User: The target is a transposase from Betaproteobacteria, possibly one domain of it: MDKEDARQQSLEQLHERRKQVVRLHKSDLGIIQIVELSGLSYPTVRNTIKLFEAGGWPAIKPAARGHQHGEG
The binder is a 114-residue nanobody, which starts as: QVQLQESGGGLVQAGGSLRLSCAASGSIISSKASGWYRQAPGKQREFVAISVEGMTLYAGSVKGRFTISRDNAKNTVYLQMNSLEPEDTAVYYCNVHRKKKPYWGQGTQVTVSA

Modelled complex:
Amino acid sequence: MDKEDARQQSLEQLHERRKQVVRLHKSDLGIIQIVELSGLSYPTVRNTIKLFEAGGWPAIKPAARGHQHGEG
Amino acid sequence: QVQLQESGGGLVQAGGSLRLSCAASGSIISSKASGWYRQAPGKQREFVAISVEGMTLYAGSVKGRFTISRDNAKNTVYLQMNSLEPEDTAVYYCNVHRKKKPYWGQGTQVTVSA
Repeated sequence: MDKEDARQQSLEQLHERRKQVVRLHKSDLGIIQIVELSGLSYPTVRNTIKLFEAGGWPAIKPAARGHQHGEG
Repeated sequence: QVQLQESGGGLVQAGGSLRLSCAASGSIISSKASGWYRQAPGKQREFVAISVEGMTLYAGSVKGRFTISRDNAKNTVYLQMNSLEPEDTAVYYCNVHRKKKPYWGQGTQVTVSA
């Protein structure tokens, strides 16, 4: 596995963890519980929720340039 | 308010099985998330399993051995624990989430002897 393949797997893993965050949030879990279950930091969980509330599922897809999906 | 009561704990030999139950009263029917946590003596409470719409998650230490399930008609959450190890010894708590807040039961003791 070369470095580009490993980086792509890391982005896919982060995206899946962000999807888990959103599903937990929609199921009435608070941020503290989501941090515990997801293994992500508090700022990352809070940011993911804010991104989802602003731009839905596409907004939580990770990219090298950050989270400015749909800005136009 | 939501009231939760765990049962099914006890003493069991390593390799054995137990089934925990969590009976709920009050308005639990609207809860979207139900889960199990545990706390061993001298340790912090740790996540065991959670069921939400479309997804279940397990702690790595119990994956493949424990199964969470829910019977909405009985307003009850279950934790089937197989292949128990002494390291699983703890007080097990069920919880539900409503309006972004967790609600906890009083716990049931599980002791796994070598």
Where on the target does it sit?

Reply: On two helices and the loop between them. The target's first helix offers Q20, R23, L24 and S27, the loop offers D28, L29 and G30, and the second helix offers Q33, E36 and L37. So the surface is a greasy strip (L24, L29, L37) with polar edges and two acids, D28 and E36.

In the starting binder, CDR2 covers the greasy strip: I50 lies on L29 and L37, V52 on S27, M55 on Q20, R23 and L24, and L57 on L24. Framework F47 rests on L37, and K32 in CDR1 touches S27. In CDR3, H97 sits against D28 and L29, while K100 contacts D28, shares a backbone-backbone hydrogen bond with it, and bonds through its side chain to the backbone of H25. Binder numbers simply count along the chain.

Structures and outcomes here are all computed: a prediction model's judgement, not a laboratory assay, says whether a candidate is better or worse.

User: Start in CDR3. Which direction does predicted binding move with K99→R?

Reply: Nowhere; it stays flat, and the starting design remains the best design so far. K99 only grazes target D28. R99 gains a hydrogen bond from its own backbone to D28, but both side chains carry a positive charge, so the substitution probably changes little that matters here.

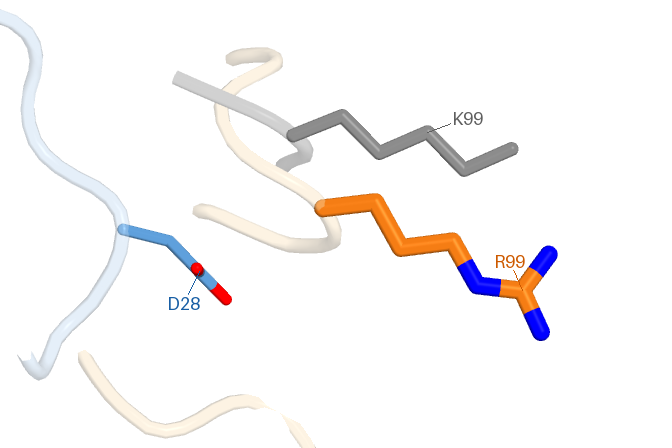
K99→R beside target residue D28, with the old side chain in gray, the new one in orange and the target's residue in blue. Each close-up shows one of several predicted models, with close polar atoms joined by dashes; the text counts only contacts that most of the models share.

User: Now CDR2. Any predicted binding penalty from L57→N?

Reply: Yes, a penalty, so L57 stays. L57 lies against target L24, one greasy side chain on another. With N57 the model no longer settles on a clear arrangement, so there are no new contacts to read. A likely reason is that a polar side chain is a poor partner for L24 in this pose.

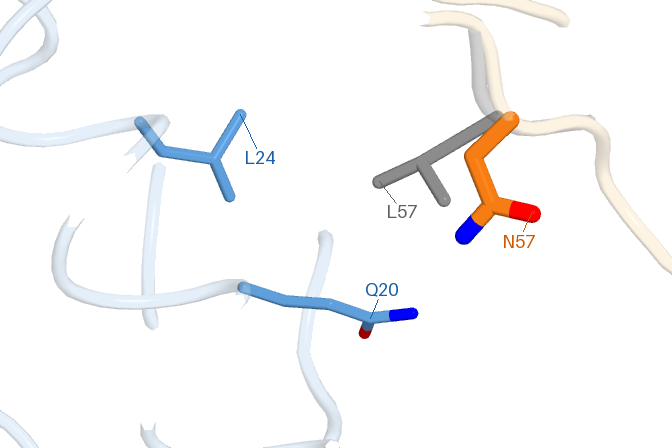
L57→N near target residues Q20 and L24, with the variant laid onto the earlier design's pose.

User: What's the likely effect of L57→N combined with K101→R?

Reply: Likely a loss in binding, and the starting design is kept. The leucine's contact with L24 is given up again, and the predicted pose is again too uncertain to interpret. K101, in CDR3, has only a marginal contact with D28. L57→N is also predicted to lose on its own, so it may account for this result; nothing suggests that K101→R rescues it.

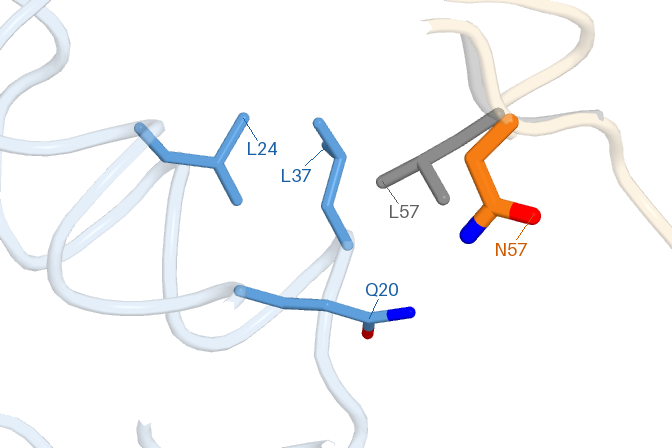
L57→N, from the candidate that also carries K101→R, near target residues Q20, L24 and L37, laid onto the earlier design's pose.

User: Claim: the candidate with V52→L, R98→S, K101→P and P102→Y and the best design so far are predicted to bind the target about equally. True or false?

Reply: False; the candidate is predicted to bind worse, and it is dropped. V52 in CDR2 packs against S27. The three CDR3 residues matter less by contact: R98 and K101 skim D28, and P102 skims Q33. The new interface can't be read with confidence. One plausible factor is charge, since two positive side chains near the acidic D28 disappear, but four substitutions came together and none can be singled out.

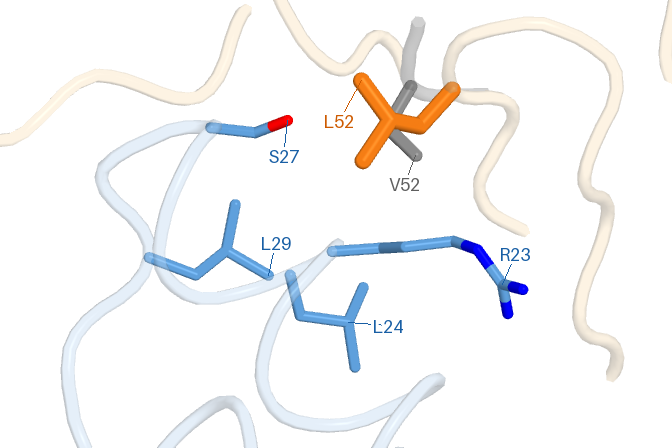
V52→L near target residues R23, L24, S27 and L29.

User: Do A33→W, I50→F and V52→A together improve the predicted affinity?

Reply: No, predicted affinity drops, and the starting design stands. A33 in CDR1 is a small residue lightly touching S27 and L29, I50 covers L29 and L37, and V52 sits on S27. None of the replacements has a dependable predicted contact. Two much bulkier aromatic side chains may simply be too large for this close-fitting area, though the three effects can't be separated.

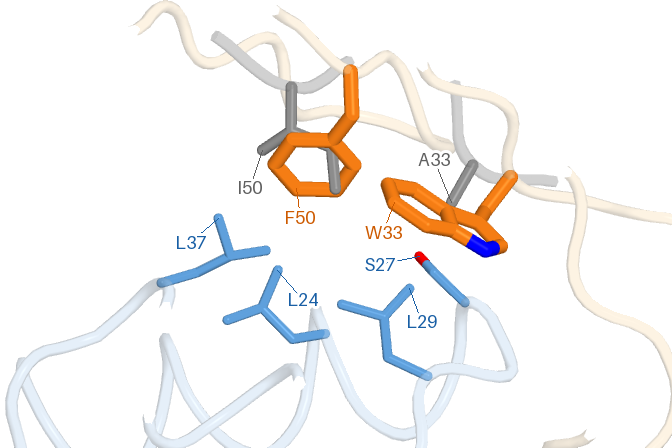
A33→W and I50→F near target residues L24, S27, L29 and L37.

User: Which direction does predicted binding move with A33→S, H97→R and K101→Q?

Reply: Downward, so none of the three is kept. H97 is the main contact at stake, resting on D28 and L29; A33 and K101 only brush the target. The model gives no trustworthy pose for the candidate. An arginine near D28 might look attractive on charge alone, yet this set loses, and the contacts don't show which substitution is responsible.

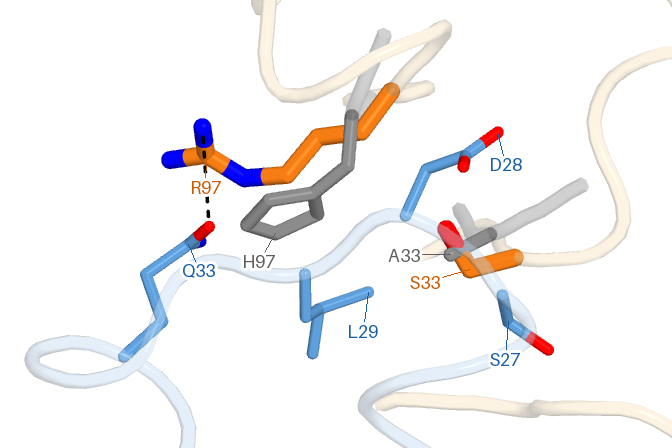
H97→R and A33→S near target residues S27, D28, L29 and Q33.

User: Any predicted binding penalty from H97→Y with K99→R?

Reply: None; it's a bonus, and this candidate becomes the best design so far. H97 touches D28 and L29, whereas Y97 lies on L29 and reaches across to Q33 on the second helix. Neighbouring K100 also gains contacts with L29 and G30. R99 still only grazes D28, and K99→R alone is predicted to be neutral, so the gain more likely comes from Y97, whose larger aromatic ring can cover more surface.

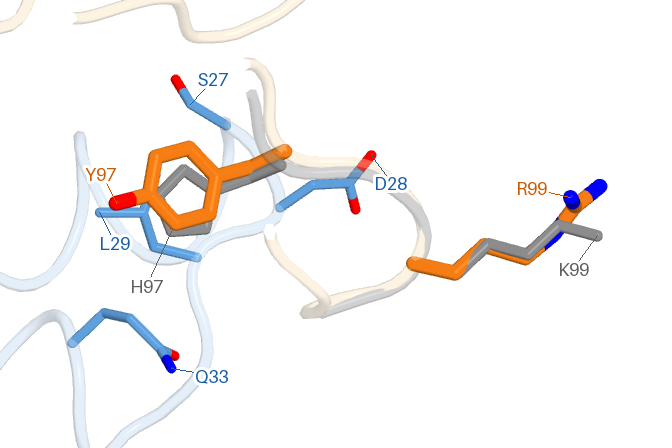
H97→Y and K99→R near target residues S27, D28, L29 and Q33.

User: What's the likely effect of K100→R on that design?

Reply: Likely a gain in binding, and R100 is carried forward. K100 already bonds to H25, shares the backbone-backbone hydrogen bond with D28, and packs on L29 and G30. R100 keeps the bonds to H25 and D28, adds a side-chain hydrogen bond to the backbone of H25 and L29, and forms a salt bridge with D28. This is a single substitution, so the predicted gain belongs to it. Arginine's positive charge, spread over a broader group than lysine's, probably suits this acidic, polar corner.

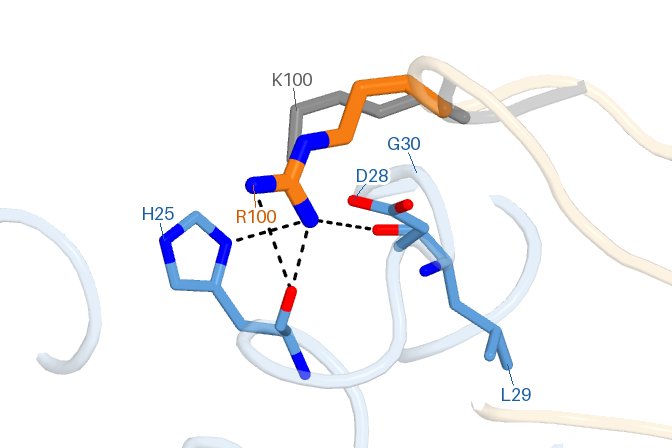
K100→R among target residues H25, D28, L29 and G30.

User: Claim: adding V52→L, L57→A, Y97→R and R100→N leaves predicted binding about equal to the best design so far. True or false?

Reply: False; the candidate is predicted to bind far worse, and it is rejected. It removes Y97's contacts with D28, L29 and Q33, and R100's whole network around H25 and D28. It also alters V52 on S27 and L57, which now lies on Q20. No reliable interface replaces them. Asparagine has no charge to pair with D28, which probably contributes, but the four losses are entangled.

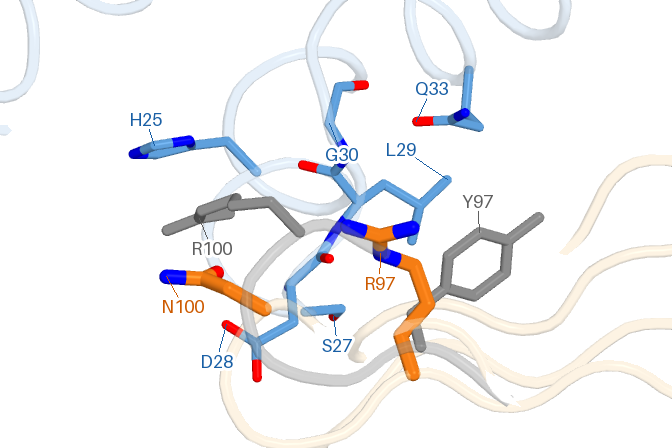
R100→N and Y97→R near target residues H25, S27, D28, L29, G30 and Q33, laid onto the earlier design's pose.

User: Do K32→A and R99→H improve the predicted affinity?

Reply: No, predicted affinity drops, and K32 and R99 remain. K32 in CDR1 packs against S27, and the much shorter A32 has no lasting contact with the target. H99 gains a backbone hydrogen bond to D28, which evidently doesn't compensate. The missing K32 contact is a reasonable suspect, but the pair was changed together.

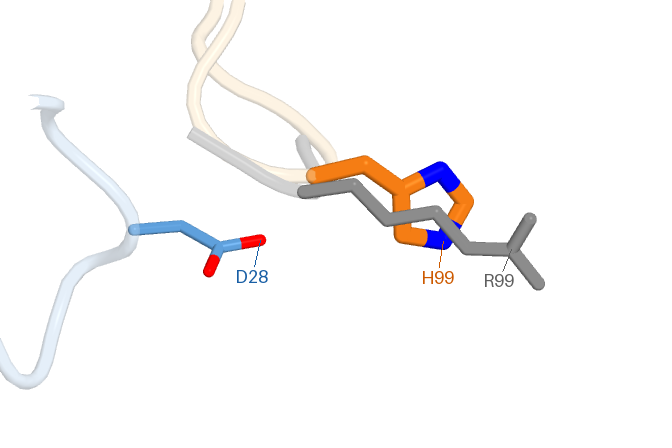
R99→H beside target residue D28.

User: Which direction does predicted binding move with L57→F?

Reply: Downward, so L57 stays. The contacts alone would not suggest it: F57 leaves Q20 but packs on both L24 and L37, A33 gains L29, and F47 gains E36. Against that, I50 loses L29, M55 loses Q20, and V52 moves from S27 to L24. Perhaps the larger ring pushes its neighbours out of place, but the contact list doesn't settle the matter.

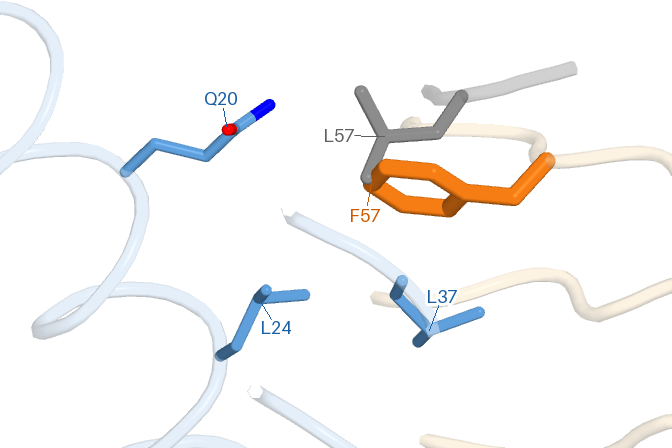
L57→F near target residues Q20, L24 and L37.

User: Any predicted binding penalty from V52→A, M55→I and R98→K?

Reply: None; it's a bonus, and all three are carried forward. A52 touches L24 and S27 only lightly, where V52 packed on S27. I55 holds the same ground as M55: Q20, R23 and L24. K98 skims D28 just as R98 did. Nearby, E53 gains a backbone hydrogen bond to S27. A smaller residue at 52 may let CDR2 settle more closely, but the set can't be divided into separate contributions.

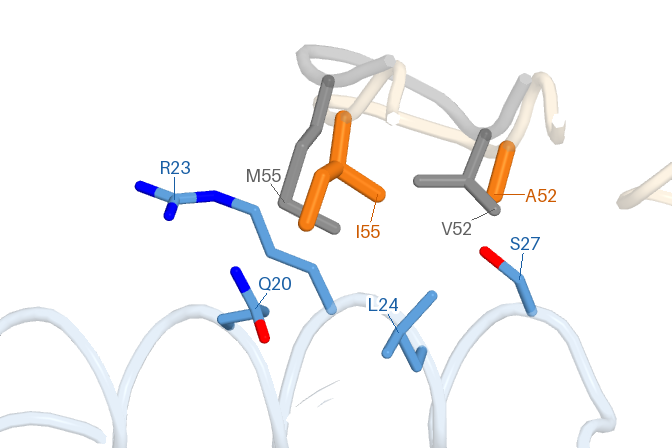
M55→I and V52→A near target residues Q20, R23, L24 and S27.

User: What's the likely effect of A33→M, L57→Q, Y97→D and R99→L?

Reply: Likely a large loss in binding, so the best design so far is unchanged. Y97 is the broadest contact removed, covering D28, L29 and Q33. L57 gives up its place on Q20, while A33 and R99 were minor contacts. The model can't place the new side chains convincingly. An acidic D97 close to the target's own acid, D28, would be expected to repel it, though three other substitutions share the blame.

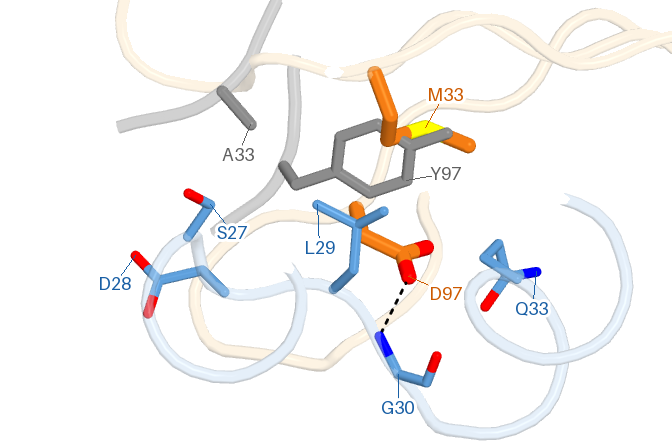
Y97→D and A33→M near target residues S27, D28, L29, G30 and Q33.

User: Claim: with L57→Q and K98→N, predicted binding is about equal to that of the best design so far. True or false?

Reply: False; the candidate is predicted to bind far worse, and both original residues are kept. L57 packs on Q20, while K98 merely skims D28. The modelled interface is too unsettled to show what Q57 or N98 does. Swapping a greasy side chain for a polar one at 57 is the more substantial change by contact, so it is the likelier cause, but this pair doesn't prove it.

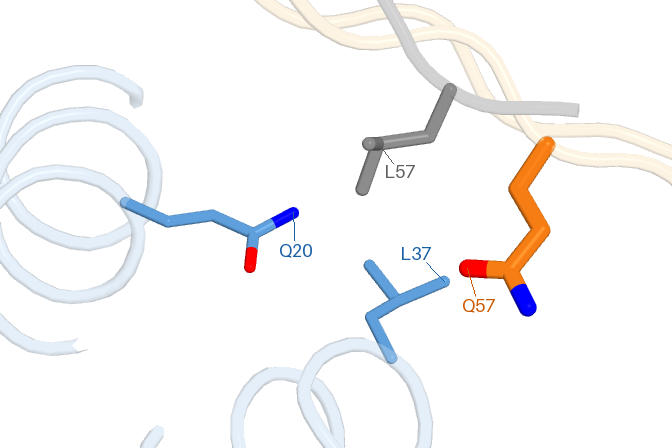
L57→Q near target residues Q20 and L37.

User: Do K32→I, A52→R and L57→T improve the predicted affinity?

Reply: No, predicted affinity drops sharply, and the candidate goes no further. K32 packs on S27, A52 lightly touches L24 and S27, and L57 lies on Q20. None of the three new side chains has a believable contact. R52 puts a long, charged side chain where a tiny one sat beside L24, which probably fits badly, but the separate effects remain unknown.

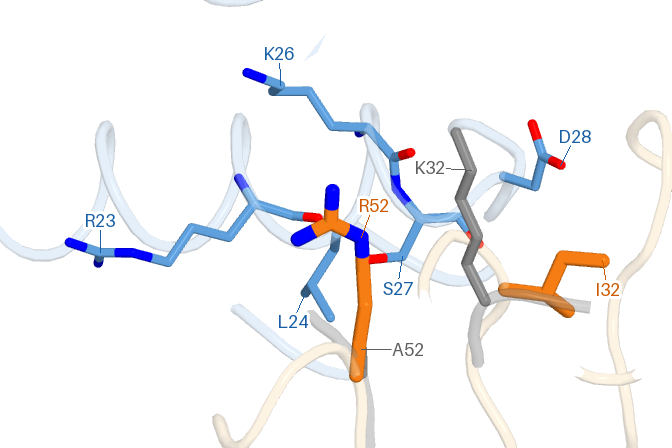
A52→R and K32→I near target residues R23, L24, K26, S27 and D28, laid onto the earlier design's pose.

User: Which direction does predicted binding move with L57→N alone, now that the surroundings have changed?

Reply: Downward, and by a large margin, so L57 is retained. The leucine now rests on Q20 rather than L24, but asparagine still leaves the model without a clear pose. As a single substitution, it carries the predicted loss by itself. The smaller, polar side chain probably can't replace leucine's packing in this arrangement.

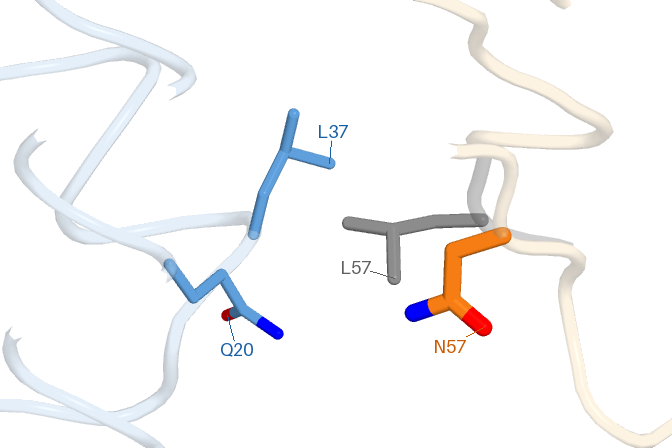
L57→N near target residues Q20 and L37, laid onto the earlier design's pose.

User: Any predicted binding penalty from I50→V, I55→L, L57→F and Y97→H?

Reply: Yes, a penalty, and the best design so far holds. V50 keeps L37 but loses L29. L55 keeps R23 and L24 but loses Q20. F57 gains L24 and L37 while keeping Q20. H97 still packs on D28 and L29 but exchanges its packing on Q33 for a hydrogen bond. R100 also loses G30. The smaller V50 and H97 may cover less of the surface, but the mixture of gains and losses prevents a firm assignment.

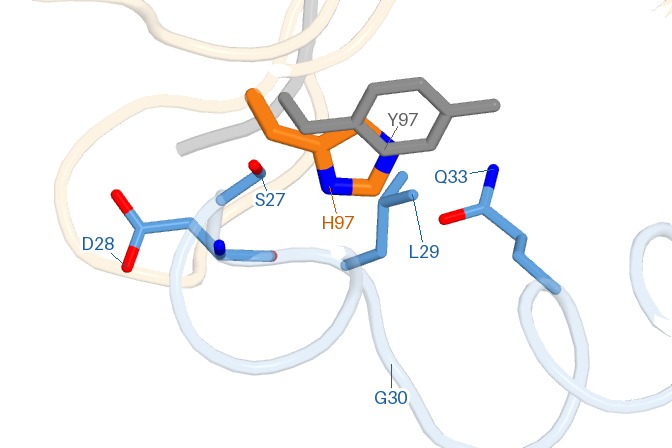
Y97→H near target residues S27, D28, L29, G30 and Q33.

User: What's the likely effect of K32→D, E53→L, L57→N and P102→N together?

Reply: Likely a gain in binding, and this candidate becomes the best design so far. The binder shifts on the target. D32 loses K32's contact with S27, L53 lightly touches L24, S27 and L29 in place of E53's backbone bond to S27, and N102 grazes Q33. The clearest new contact is N57, whose side chain hydrogen-bonds to the backbone of E36 while it packs on L37. A33 and I50 now reach Q33, and F47 moves from L37 to E36.

N57 is predicted to fail alone, so its value appears to depend on its companions and the shifted pose, where its polar side chain finds a polar partner. No single substitution can claim the gain.

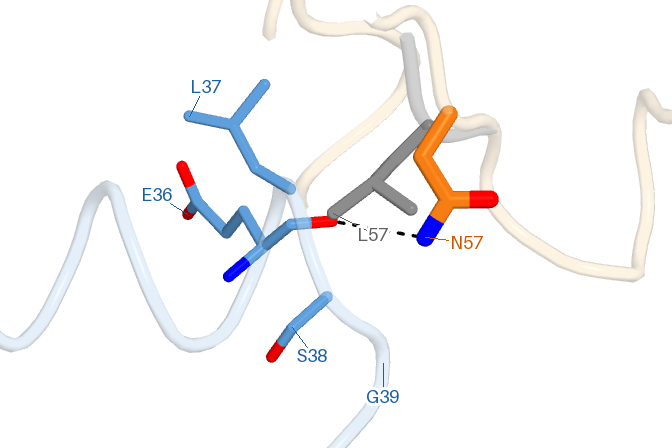
L57→N near target residues E36, L37, S38 and G39, with the old binder laid onto the new pose.

User: Which design finishes as the best, and what holds it on the target?

Reply: That last candidate, predicted to be far better than the starting design: QVQLQESGGGLVQAGGSLRLSCAASGSIISSDASGWYRQAPGKQREFVAISALGITNYAGSVKGRFTISRDNAKNTVYLQMNSLEPEDTAVYYCNVYKRRKNYWGQGTQVTVSA
Its modelled interface is confident. R100 keeps its salt bridge with D28, and Y97 spans L29, G30 and Q33. I50 packs on Q33, E36 and L37, with A52 and I55 also on L37 and A33 on Q33. Framework Y37 hydrogen-bonds to E36 and packs on it, F47 packs there too, and N57 bonds to the backbone of E36.

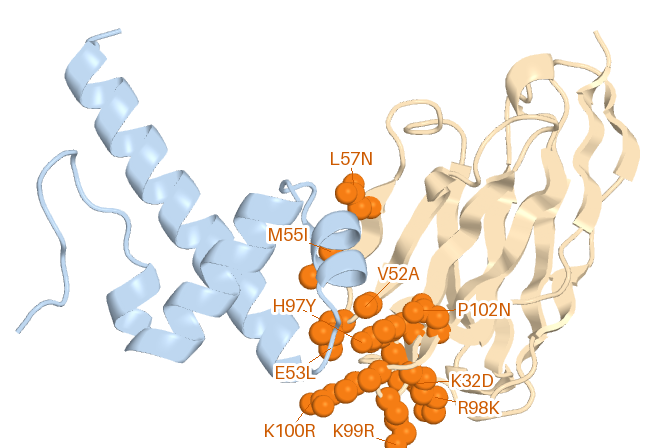
The whole final complex, with the target in pale blue, the binder in pale orange and the side chains that differ from the start as orange spheres.

User: So what does this target want from a binder?

Reply: The predictions favor a positive charge at 100, facing D28. Arginine beats lysine there in a direct comparison, while asparagine appears only in a heavily losing set. At 97 they favor a broad aromatic side chain across L29 and Q33: tyrosine has the best support, and arginine, aspartate and a return to histidine all occur in losing sets.

Along CDR2, they favor greasy side chains at 50 and 55 over the leucine strip. Isoleucine serves at both, while phenylalanine or valine at 50 appears only in losing groups. Small residues look safest at 33 and 52: tryptophan, methionine and even serine at 33, and leucine or arginine at 52, all come with losses, though never in isolation.

Position 57 depends on the pose. Leucine suits the earlier arrangement, where asparagine and phenylalanine each lose alone; asparagine works only in the shifted one, where it reaches E36's backbone. It is best changed together with its surroundings.

Other positions carry less. K99→R is neutral, and K32's contact with S27 can be lost in a winning combination. What the predictions advise against is acid near D28, bulk in the tight spots, and trusting a longer contact list by itself, since L57→F gains greasy contacts and is still predicted to bind worse.